Scientist: Which surface of the target does this binder cover?

Colleague: A largely helical, hydrophobic face with charged residues at its edges. The target is a type III secretion protein from Rhodospirillales, possibly a single domain of it, and the design is a 72-residue minibinder with two helices. Every structure and every effect on binding here is computed, with none measured.

Scientist: The target sequence is: MADPADWNSGGWAWLEGVPPAEAVPAGDPAPSFARCFAGPDGERVLSTLRAMTLERTLGPDASDAALRDLEGQRRLVALILSLAARGQGA

The starting binder, our first reference, is: SDDDEDDDSDALAEIVKRALRRLKIALAFLLAYLMAEAKKNGNEDEIEAYKKQIKKLYKRAKKNLKKMAKKS

Co-folded model of the target and the binder:
């Protein structure tokens, strides 16, 4: 399912150099998420993800589409943070 | 002249590059996880939406990483 051809077709070229099969174990992904965000570089990523989604509120002029879009992004970031925290045992 | 702005630009680019690599790995993990959950729950129609949302998250995070690196 997640083979290299799928990662390089239809707009997944931006993930080049990250082999999905090797990087994503069949079991619990939480330890991999924790390792991914360890250290200053990882914390920079997490801080950025939080700031652009979970810590962001839209003004009164935001469209319904913009609200749904941000909520979708918030949900993804919340899941990433949950997996990273579980992998750290925190 | 002690103008070393080019060196700062190279350092900022490297910081962003390293952070983007971490982000790409995390998003690959996330997509694989969501695809597996969608398959298990019979919601495979959601996979294309997840791919679009993750691509969008990457593009936006890239912009924000560059902004935050400049402020540093």
């Amino acid at each position: 399912m997640a083979d290299p051809a799928d990662w390089n077709s239809g707009g997944w070229a931006w993930l080049e150099g990250v082999p999905p099969a090797e990087a994503v174990p069949a079991g619990d992904p939480a330890p991999s998420f924790a390792r991914c965000f360890a250290g200053p570089d990882g914390e920079r990523v997490l801080s950025t993800l939080r700031a652009m989604t979970l810590e962001r509120t839209l003004g009164p002029d935001a469209s319904d589409a913009a609200l749904r879009d941000l909520e979708g992004q918030r949900r993804l970031v919340a899941l990433i943070l949950s997996l990273a925290a579980r992998g750290q045992g925190a | 002249s002690d103008d070393d702005e080019d060196d700062d630009s190279d350092a900022l680019a490297e910081i962003v590059k390293r952070a983007l690599r971490r982000l790409k790995i995390a998003l690959a993990f996330l997509l694989a996880y969501l695809m597996a959950e969608a398959k298990k729950n019979g919601n495979e129609d959601e996979i294309e939406a997840y791919k679009k949302q993750i691509k969008k998250l990457y593009k936006r995070a890239k912009k924000n990483l560059k902004k935050m690196a400049k402020k540093s």

Is the interaction likely to be reinforced by A32L+I54N+K56R+Y58V?

Colleague: No, likely undermined severely. In the reference, binder Ala32 touches target Val24, Lys56 pairs with target Asp69, and Ile54 and Tyr58 rest on target Trp12 and Trp14. The variant has no reliable placement. Weaker packing against the tryptophans could be responsible, but no swap is isolated.

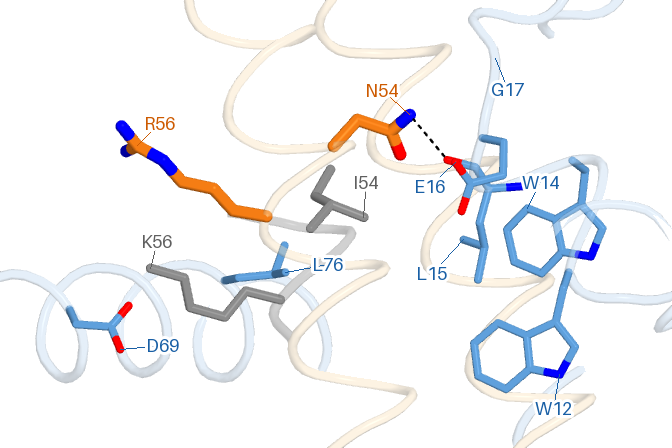
I54N and K56R near target Trp12, Trp14 and Asp69, with old side chains gray, new ones orange and target residues blue. These views use one predicted model apiece and draw its polar contacts as dashes; a bond that most other predictions lack is treated as absent in the text.

Scientist: What's the effect of F29L on binding?

Colleague: Positive, by prediction. Binder Phe29 touches target Ala23, Ser32, Phe33 and Cys36, whereas leucine keeps only Ser32 and Phe33. Binder Ala32 also loses target Val24. The contacts don't explain the gain, though a smaller hydrophobic side chain may fit more comfortably. This variant becomes the reference.

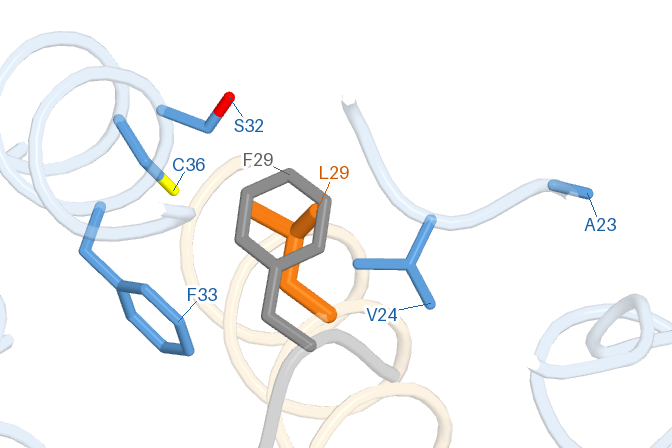
F29L beside target Ala23, Ser32, Phe33 and Cys36.

Scientist: Is L65A something I'd regret ordering, binding-wise?

Colleague: Probably; predicted binding gets much worse. Binder Leu65 lies against target Arg44 and Thr48, and alanine holds neither. Contacts also rearrange farther along the second helix, where binder Arg60 trades target Asp69 for Met52. I infer that leucine's nonpolar bulk helps seat this helix, so we keep it.

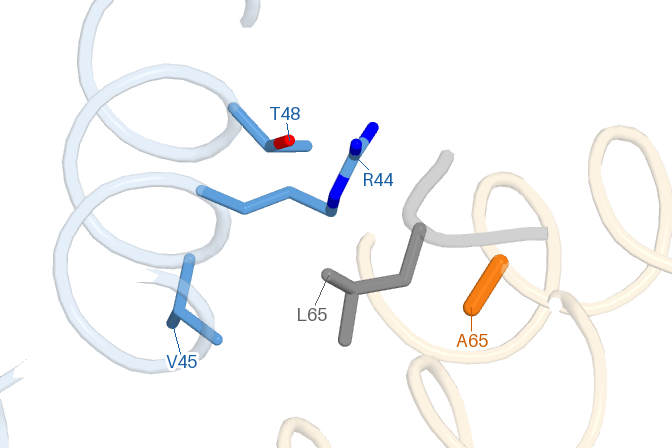
L65A beside target Arg44, Val45 and Thr48.

Scientist: Is R18K+L23P+L30F+L31K likely to reinforce the interaction?

Colleague: No, likely weakened greatly. The binder shifts, and Lys18 lacks the salt bridge that Arg18 makes to target Asp41. Phe30 reaches target Leu83 but gives up Ile80, while Lys31 brings charge to target Leu15 and loses Val18. Pro23 still touches target Val45, but may distort the helix. Any of these could contribute.

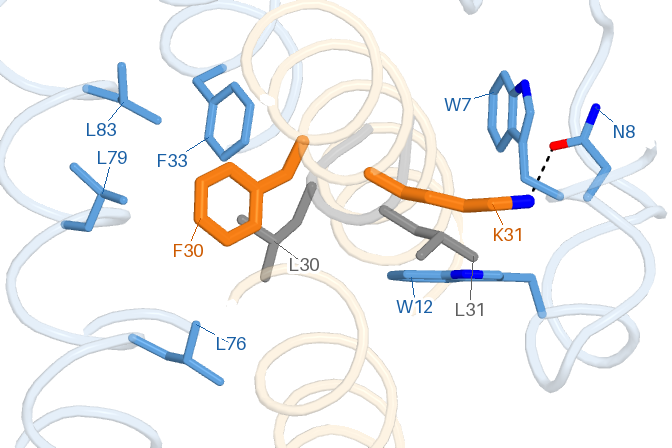
L30F and L31K with target Trp12, Phe33, Leu76, Leu79 and Leu83.

Scientist: How does R22I+L30Y+K55Q+A61V affect binding?

Colleague: Negative, and strongly so in the prediction. No dependable binding arrangement emerges. Isoleucine cannot reproduce binder Arg22's hydrogen bonds to the target backbone at Cys36 and Ala38, and glutamine cannot keep Lys55's salt bridge to target Glu16. Tyr30 and Val61 add bulk where the reference meets target Phe33 and Met52, respectively. The blame can't be divided.

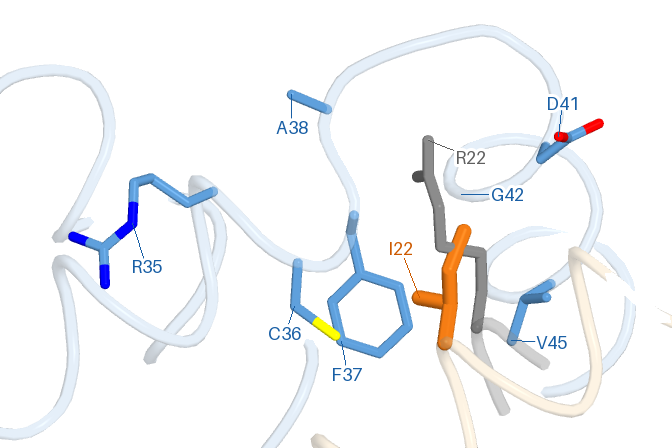
R22I near target Cys36, Ala38 and Asp41.

Scientist: Would I regret ordering I15T+R21E+L29P+A69L?

Colleague: Probably; binding is expected to worsen. Binder Thr15 keeps contact with target Arg44, Leu69 now packs there too, and position 21 stays off the interface. Pro29, however, loses leucine's hold on target Ser32 and Phe33, and binder Leu30 loses target Leu76. A mid-helix proline is my suspect, though it isn't tested alone.

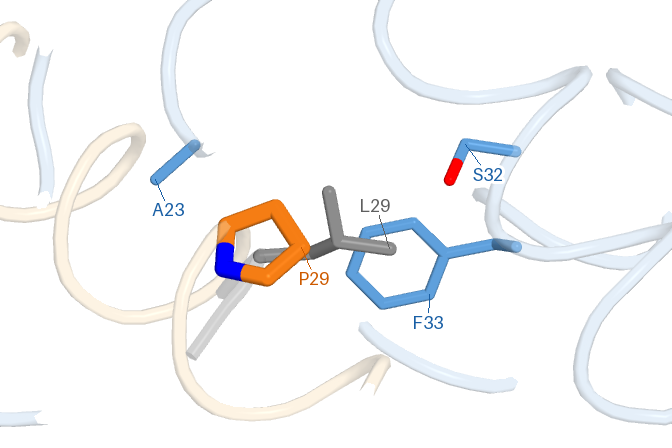
L29P beside target Ala23, Ser32 and Phe33.

Scientist: Is the interaction likely to be reinforced by A26G+A28R+M68E+S72Q?

Colleague: Yes, likely reinforced. Binder Ala28 only grazes the target, whereas arginine lies along target Trp14 and Val18 and hydrogen-bonds to the Trp14 backbone. Gly26 loosens contact with target Phe37, Glu68 gives up methionine's packing on target Thr48 and Ala51, and Gln72 brushes target Arg44. Elsewhere, binder Lys51 gains a salt bridge to target Glu16, and Arg60 trades target Asp69 for Met52. Arg28 is a plausible contributor, but the credit belongs to the set, which all enters the new reference.

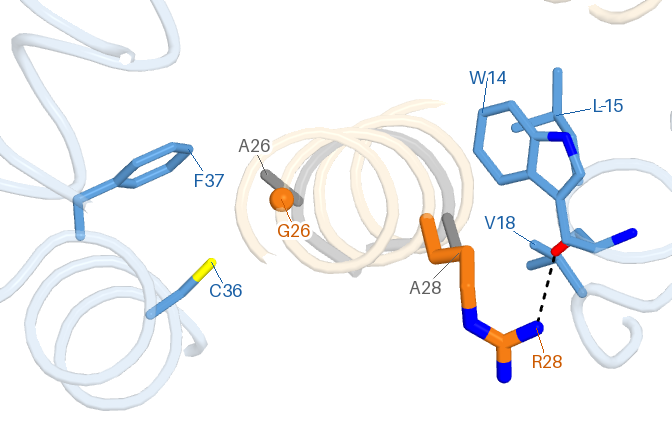
A28R and A26G with target Trp14, Val18, Cys36 and Phe37.

Scientist: And the effect of L27K+L30T+Y33F+Q53M?

Colleague: Negative, with a large predicted loss. The variant finds no convincing position on the target. Binder Leu27 normally touches target Trp14, and Leu30 nestles among target Phe33, Leu76, Leu79 and Ile80, so charged lysine and small, polar threonine look poorly suited. Tyr33 also loses its hydroxyl, and Gln53 has little contact to lose. These effects aren't separated.

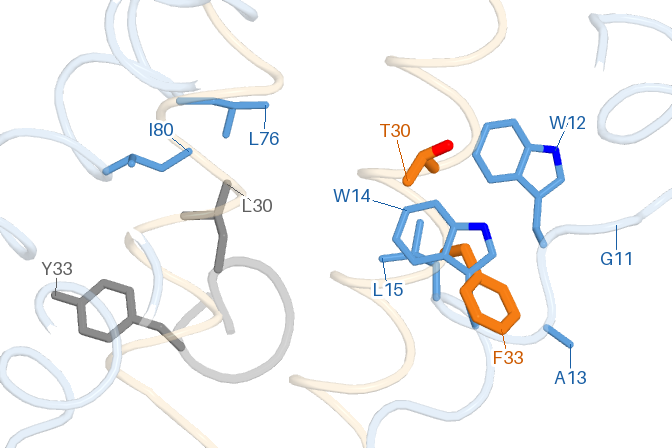
L30T and Y33F, with the variant overlaid on the earlier design's pose, near target Trp14, Leu15, Leu76 and Ile80.

Scientist: Is K24R+L31Y+R60N+L65F an order I'd regret?

Colleague: Probably; modelled binding gets worse. Binder Arg24 stays on target Trp14, but Tyr31 keeps only Leu15 of the target's Leu15 and Val18. Asn60 loses a hydrogen bond to the target's Met52 backbone, and Phe65 exchanges target Arg44 for Val45. The rings may fit less well than the leucines, although that is unproven.

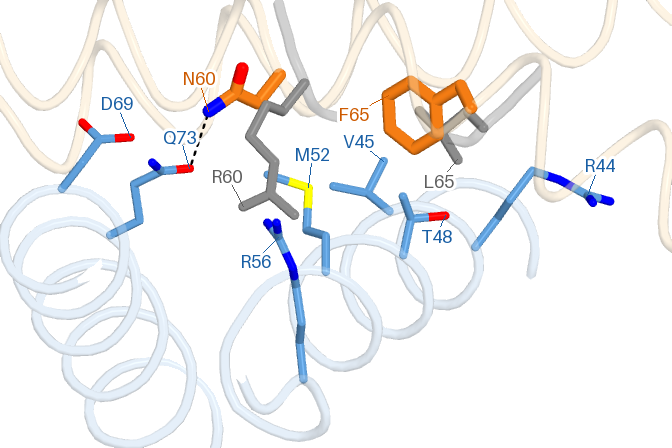
R60N and L65F with target Arg44, Val45, Thr48, Met52 and Gln73.

Scientist: Is R18G+A32K+A36K+A69E likely to strengthen the interaction?

Colleague: No, likely left as is. Binder Gly18 forfeits the salt bridge to target Asp41, while Glu69 forms one with target Arg44. Lys32 packs against target Val18 and Val24, and Lys36 only skims the surface. Gains and losses may cancel, or these contacts may matter little. The reference stays.

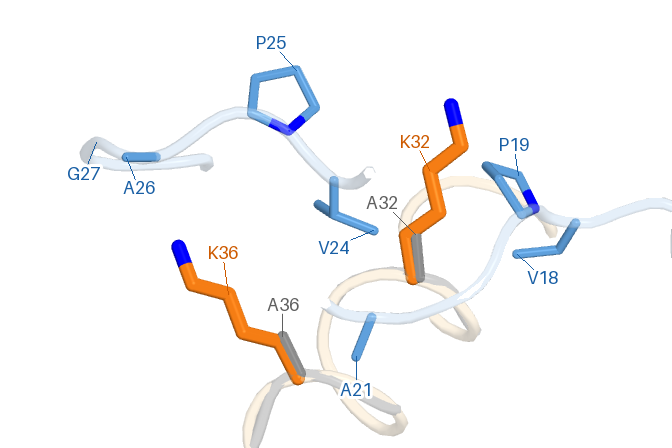
A32K and A36K near target Val18, Ala21, Val24 and Pro25.

Scientist: What does I15R+L30V+Y33F+Y58N do to binding?

Colleague: Negative; the predicted drop is large, and no trustworthy complex forms. Arginine at binder position 15 could repel target Arg44, and Asn58 removes a ring that rests on target Trp12 and Trp14. Valine shortens Leu30, and Phe33 drops the hydroxyl from a tyrosine touching target Pro29, Leu79 and Leu83. Replacing Leu30 again accompanies a steep loss, but always alongside other swaps.

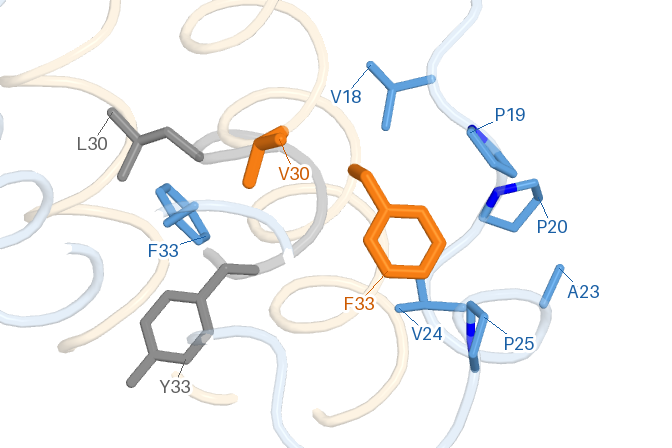
Y33F and L30V, with the variant overlaid on the earlier design's pose, near target Val18, Ala23, Val24 and Phe33.

Scientist: Would I regret R60N on its own?

Colleague: Not really; predicted binding is about unchanged. Binder Arg60 hydrogen-bonds to target Gln73 and the Met52 backbone, but sits near the positive target Arg56. Asparagine loses both the bonds and that repulsion, perhaps an even trade, while still touching Met52. This suggests the earlier loss with R60N involved its companion swaps. We keep arginine.

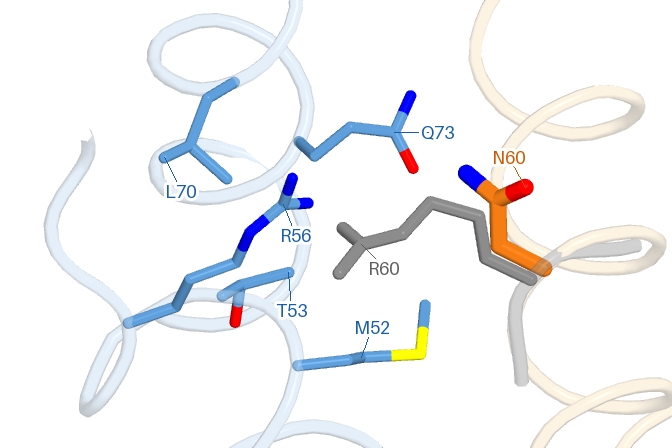
R60N among target Met52, Arg56 and Gln73.

Scientist: Is the interaction likely to be reinforced by D10A?

Colleague: No, likely much the same. Neither aspartate nor alanine at binder position 10 makes lasting contact with the target, which probably explains why the charge is dispensable. The reference stands.

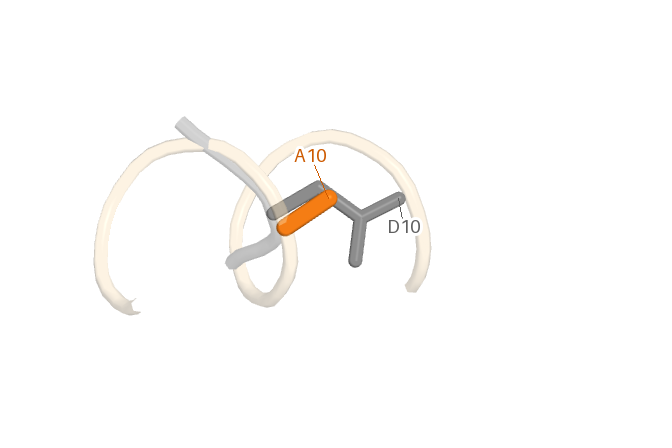
D10A, with no target residue close enough to be drawn.

Scientist: What's the effect of K62N?

Colleague: Neutral, as modelled. Binder Lys62 has no stable partner on the target, and the shorter, uncharged asparagine finds none either. We don't adopt it.

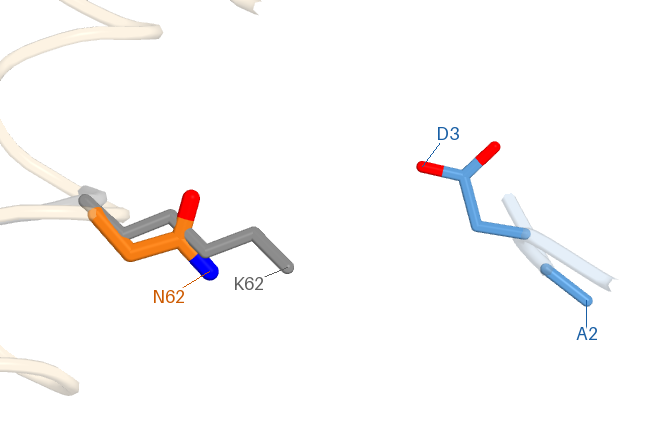
K62N with target Ala2 and Asp3.

Scientist: Is N64P something I'd regret ordering?

Colleague: Not really; expected binding hardly moves. Binder Asn64 rests on target Met52, whereas proline just grazes target Thr48. Binder Arg60 leaves Met52 for a salt bridge with target Asp69, and backbone hydrogen bonds to target Gln73 return. That may compensate, but proline usually strains a helix and earns no place here.

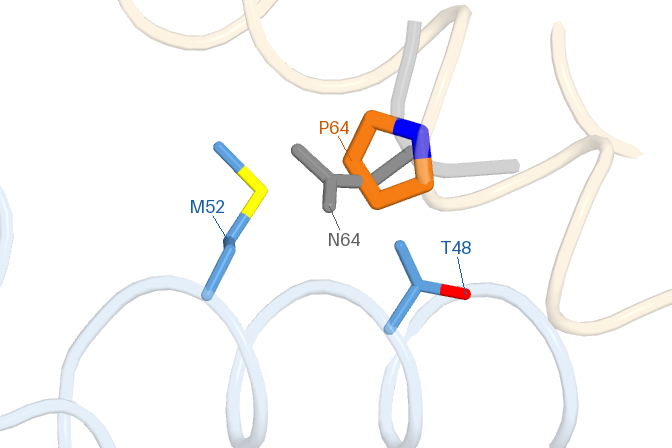
N64P beside target Thr48 and Met52.

Scientist: Is K51Y likely to reinforce the interaction?

Colleague: No, likely left as is. Binder Lys51 forms a salt bridge with target Glu16. Tyrosine hydrogen-bonds to it instead and packs against it and target Leu15, but binder Lys55 loses its contacts with both. It looks like one hold replacing another, and the reference keeps lysine.

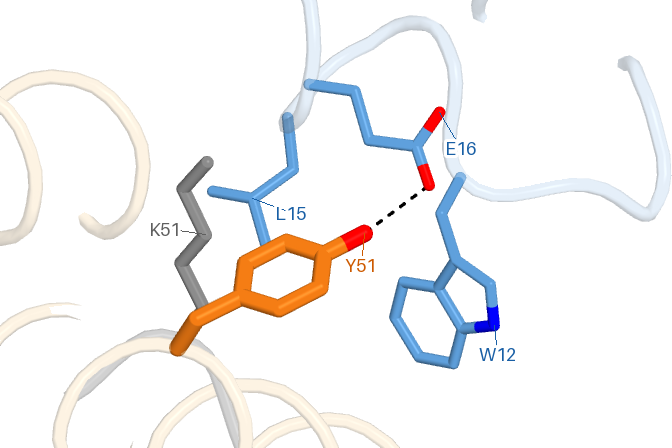
K51Y near target Trp12, Leu15 and Glu16.

Scientist: What's the effect of Q53Y+K55W+L57Q+R60I?

Colleague: Negative, according to the prediction. Binder Leu57 fits among target Leu49, Met52, Gln73, Leu76 and Val77, while glutamine retains only Met52 and a hydrogen bond to the Gln73 backbone. Trp55 keeps target Trp12 but loses Leu15 and Glu16, and Ile60 sheds arginine's hydrogen bonds. Tyr53 gains packing on target Gly72 and Leu76. I suspect the polar residue at 57, though it isn't isolated.

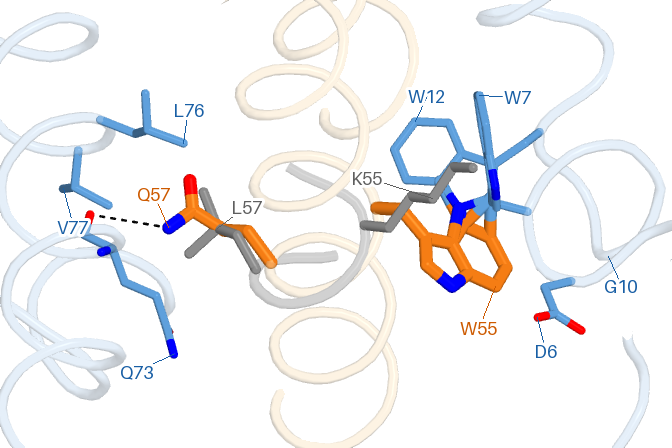
L57Q and K55W with target Trp12, Gln73, Leu76 and Val77.

Scientist: Would I regret ordering K62L?

Colleague: Not really; computed binding stays about level. Like lysine and asparagine, leucine at binder position 62 makes no persistent contact, so its hydrophobic surface apparently adds nothing. Lysine stays.

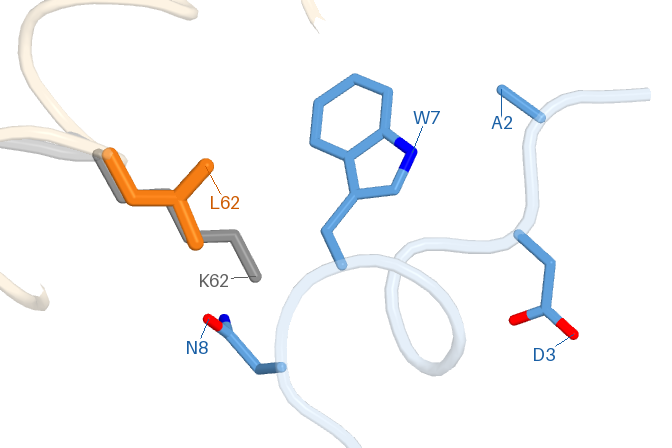
K62L with target Ala2, Asp3, Trp7 and Asn8.

Scientist: Is the interaction likely to be reinforced by K39Q?

Colleague: No, likely about the same. Binder Lys39 touches target Ala21 and pairs with Glu22, while glutamine merely brushes target Pro20. That salt bridge seems to contribute little, perhaps because water competes for it. The reference is unchanged.

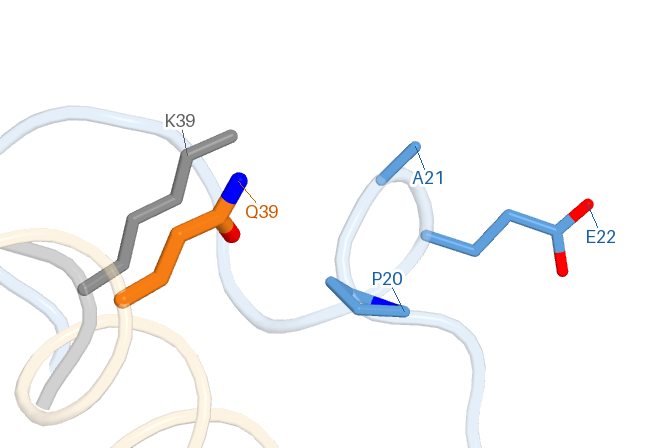
K39Q near target Pro20, Ala21 and Glu22.

Scientist: Which design comes out best overall?

Colleague: The one carrying F29L and A26G+A28R+M68E+S72Q. It is predicted to bind far better than the start, with a confidently modelled interface. Its sequence is: SDDDEDDDSDALAEIVKRALRRLKIGLRLLLAYLMAEAKKNGNEDEIEAYKKQIKKLYKRAKKNLKKEAKKQ

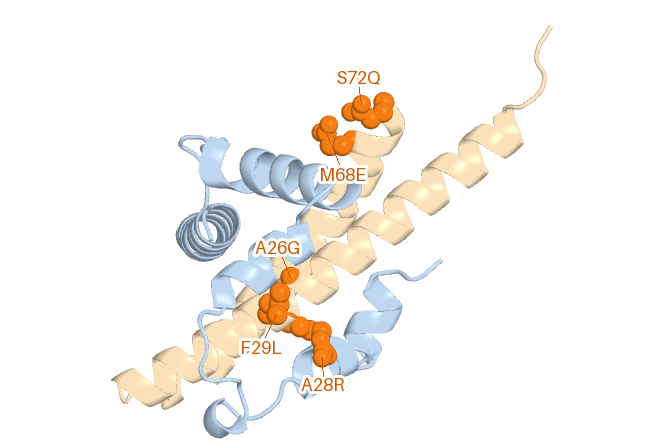
The whole final complex, with the target pale blue, the binder pale orange and side chains that differ from the start as orange spheres.

Scientist: So what does this target want from a binder?

Colleague: The predictions favor well-fitted hydrophobic side chains on both helices. Single swaps give the clearest evidence: leucine over phenylalanine at binder position 29, against target Ser32 and Phe33, and leucine over alanine at 65, against target Arg44 and Thr48. Grouped swaps support keeping binder Leu30 and Leu57 on the patch around target Leu76, and Leu27, Leu31 and Tyr58 on the stretch from target Trp12 to Val18.

Around that core, the best design uses long basic side chains: Arg22 and Arg28 to bond with the target backbone, and Lys55 to reach target Glu16. None is tested alone. Binder positions 10, 39, 51, 60, 62 and 64 tolerate the single swaps tried, so a salt bridge or hydrogen bond in a model doesn't guarantee a benefit.

The predictions argue against trimming Leu65 and, more tentatively, against polar residues or larger rings in place of the core leucines, or proline in the middle of the first helix.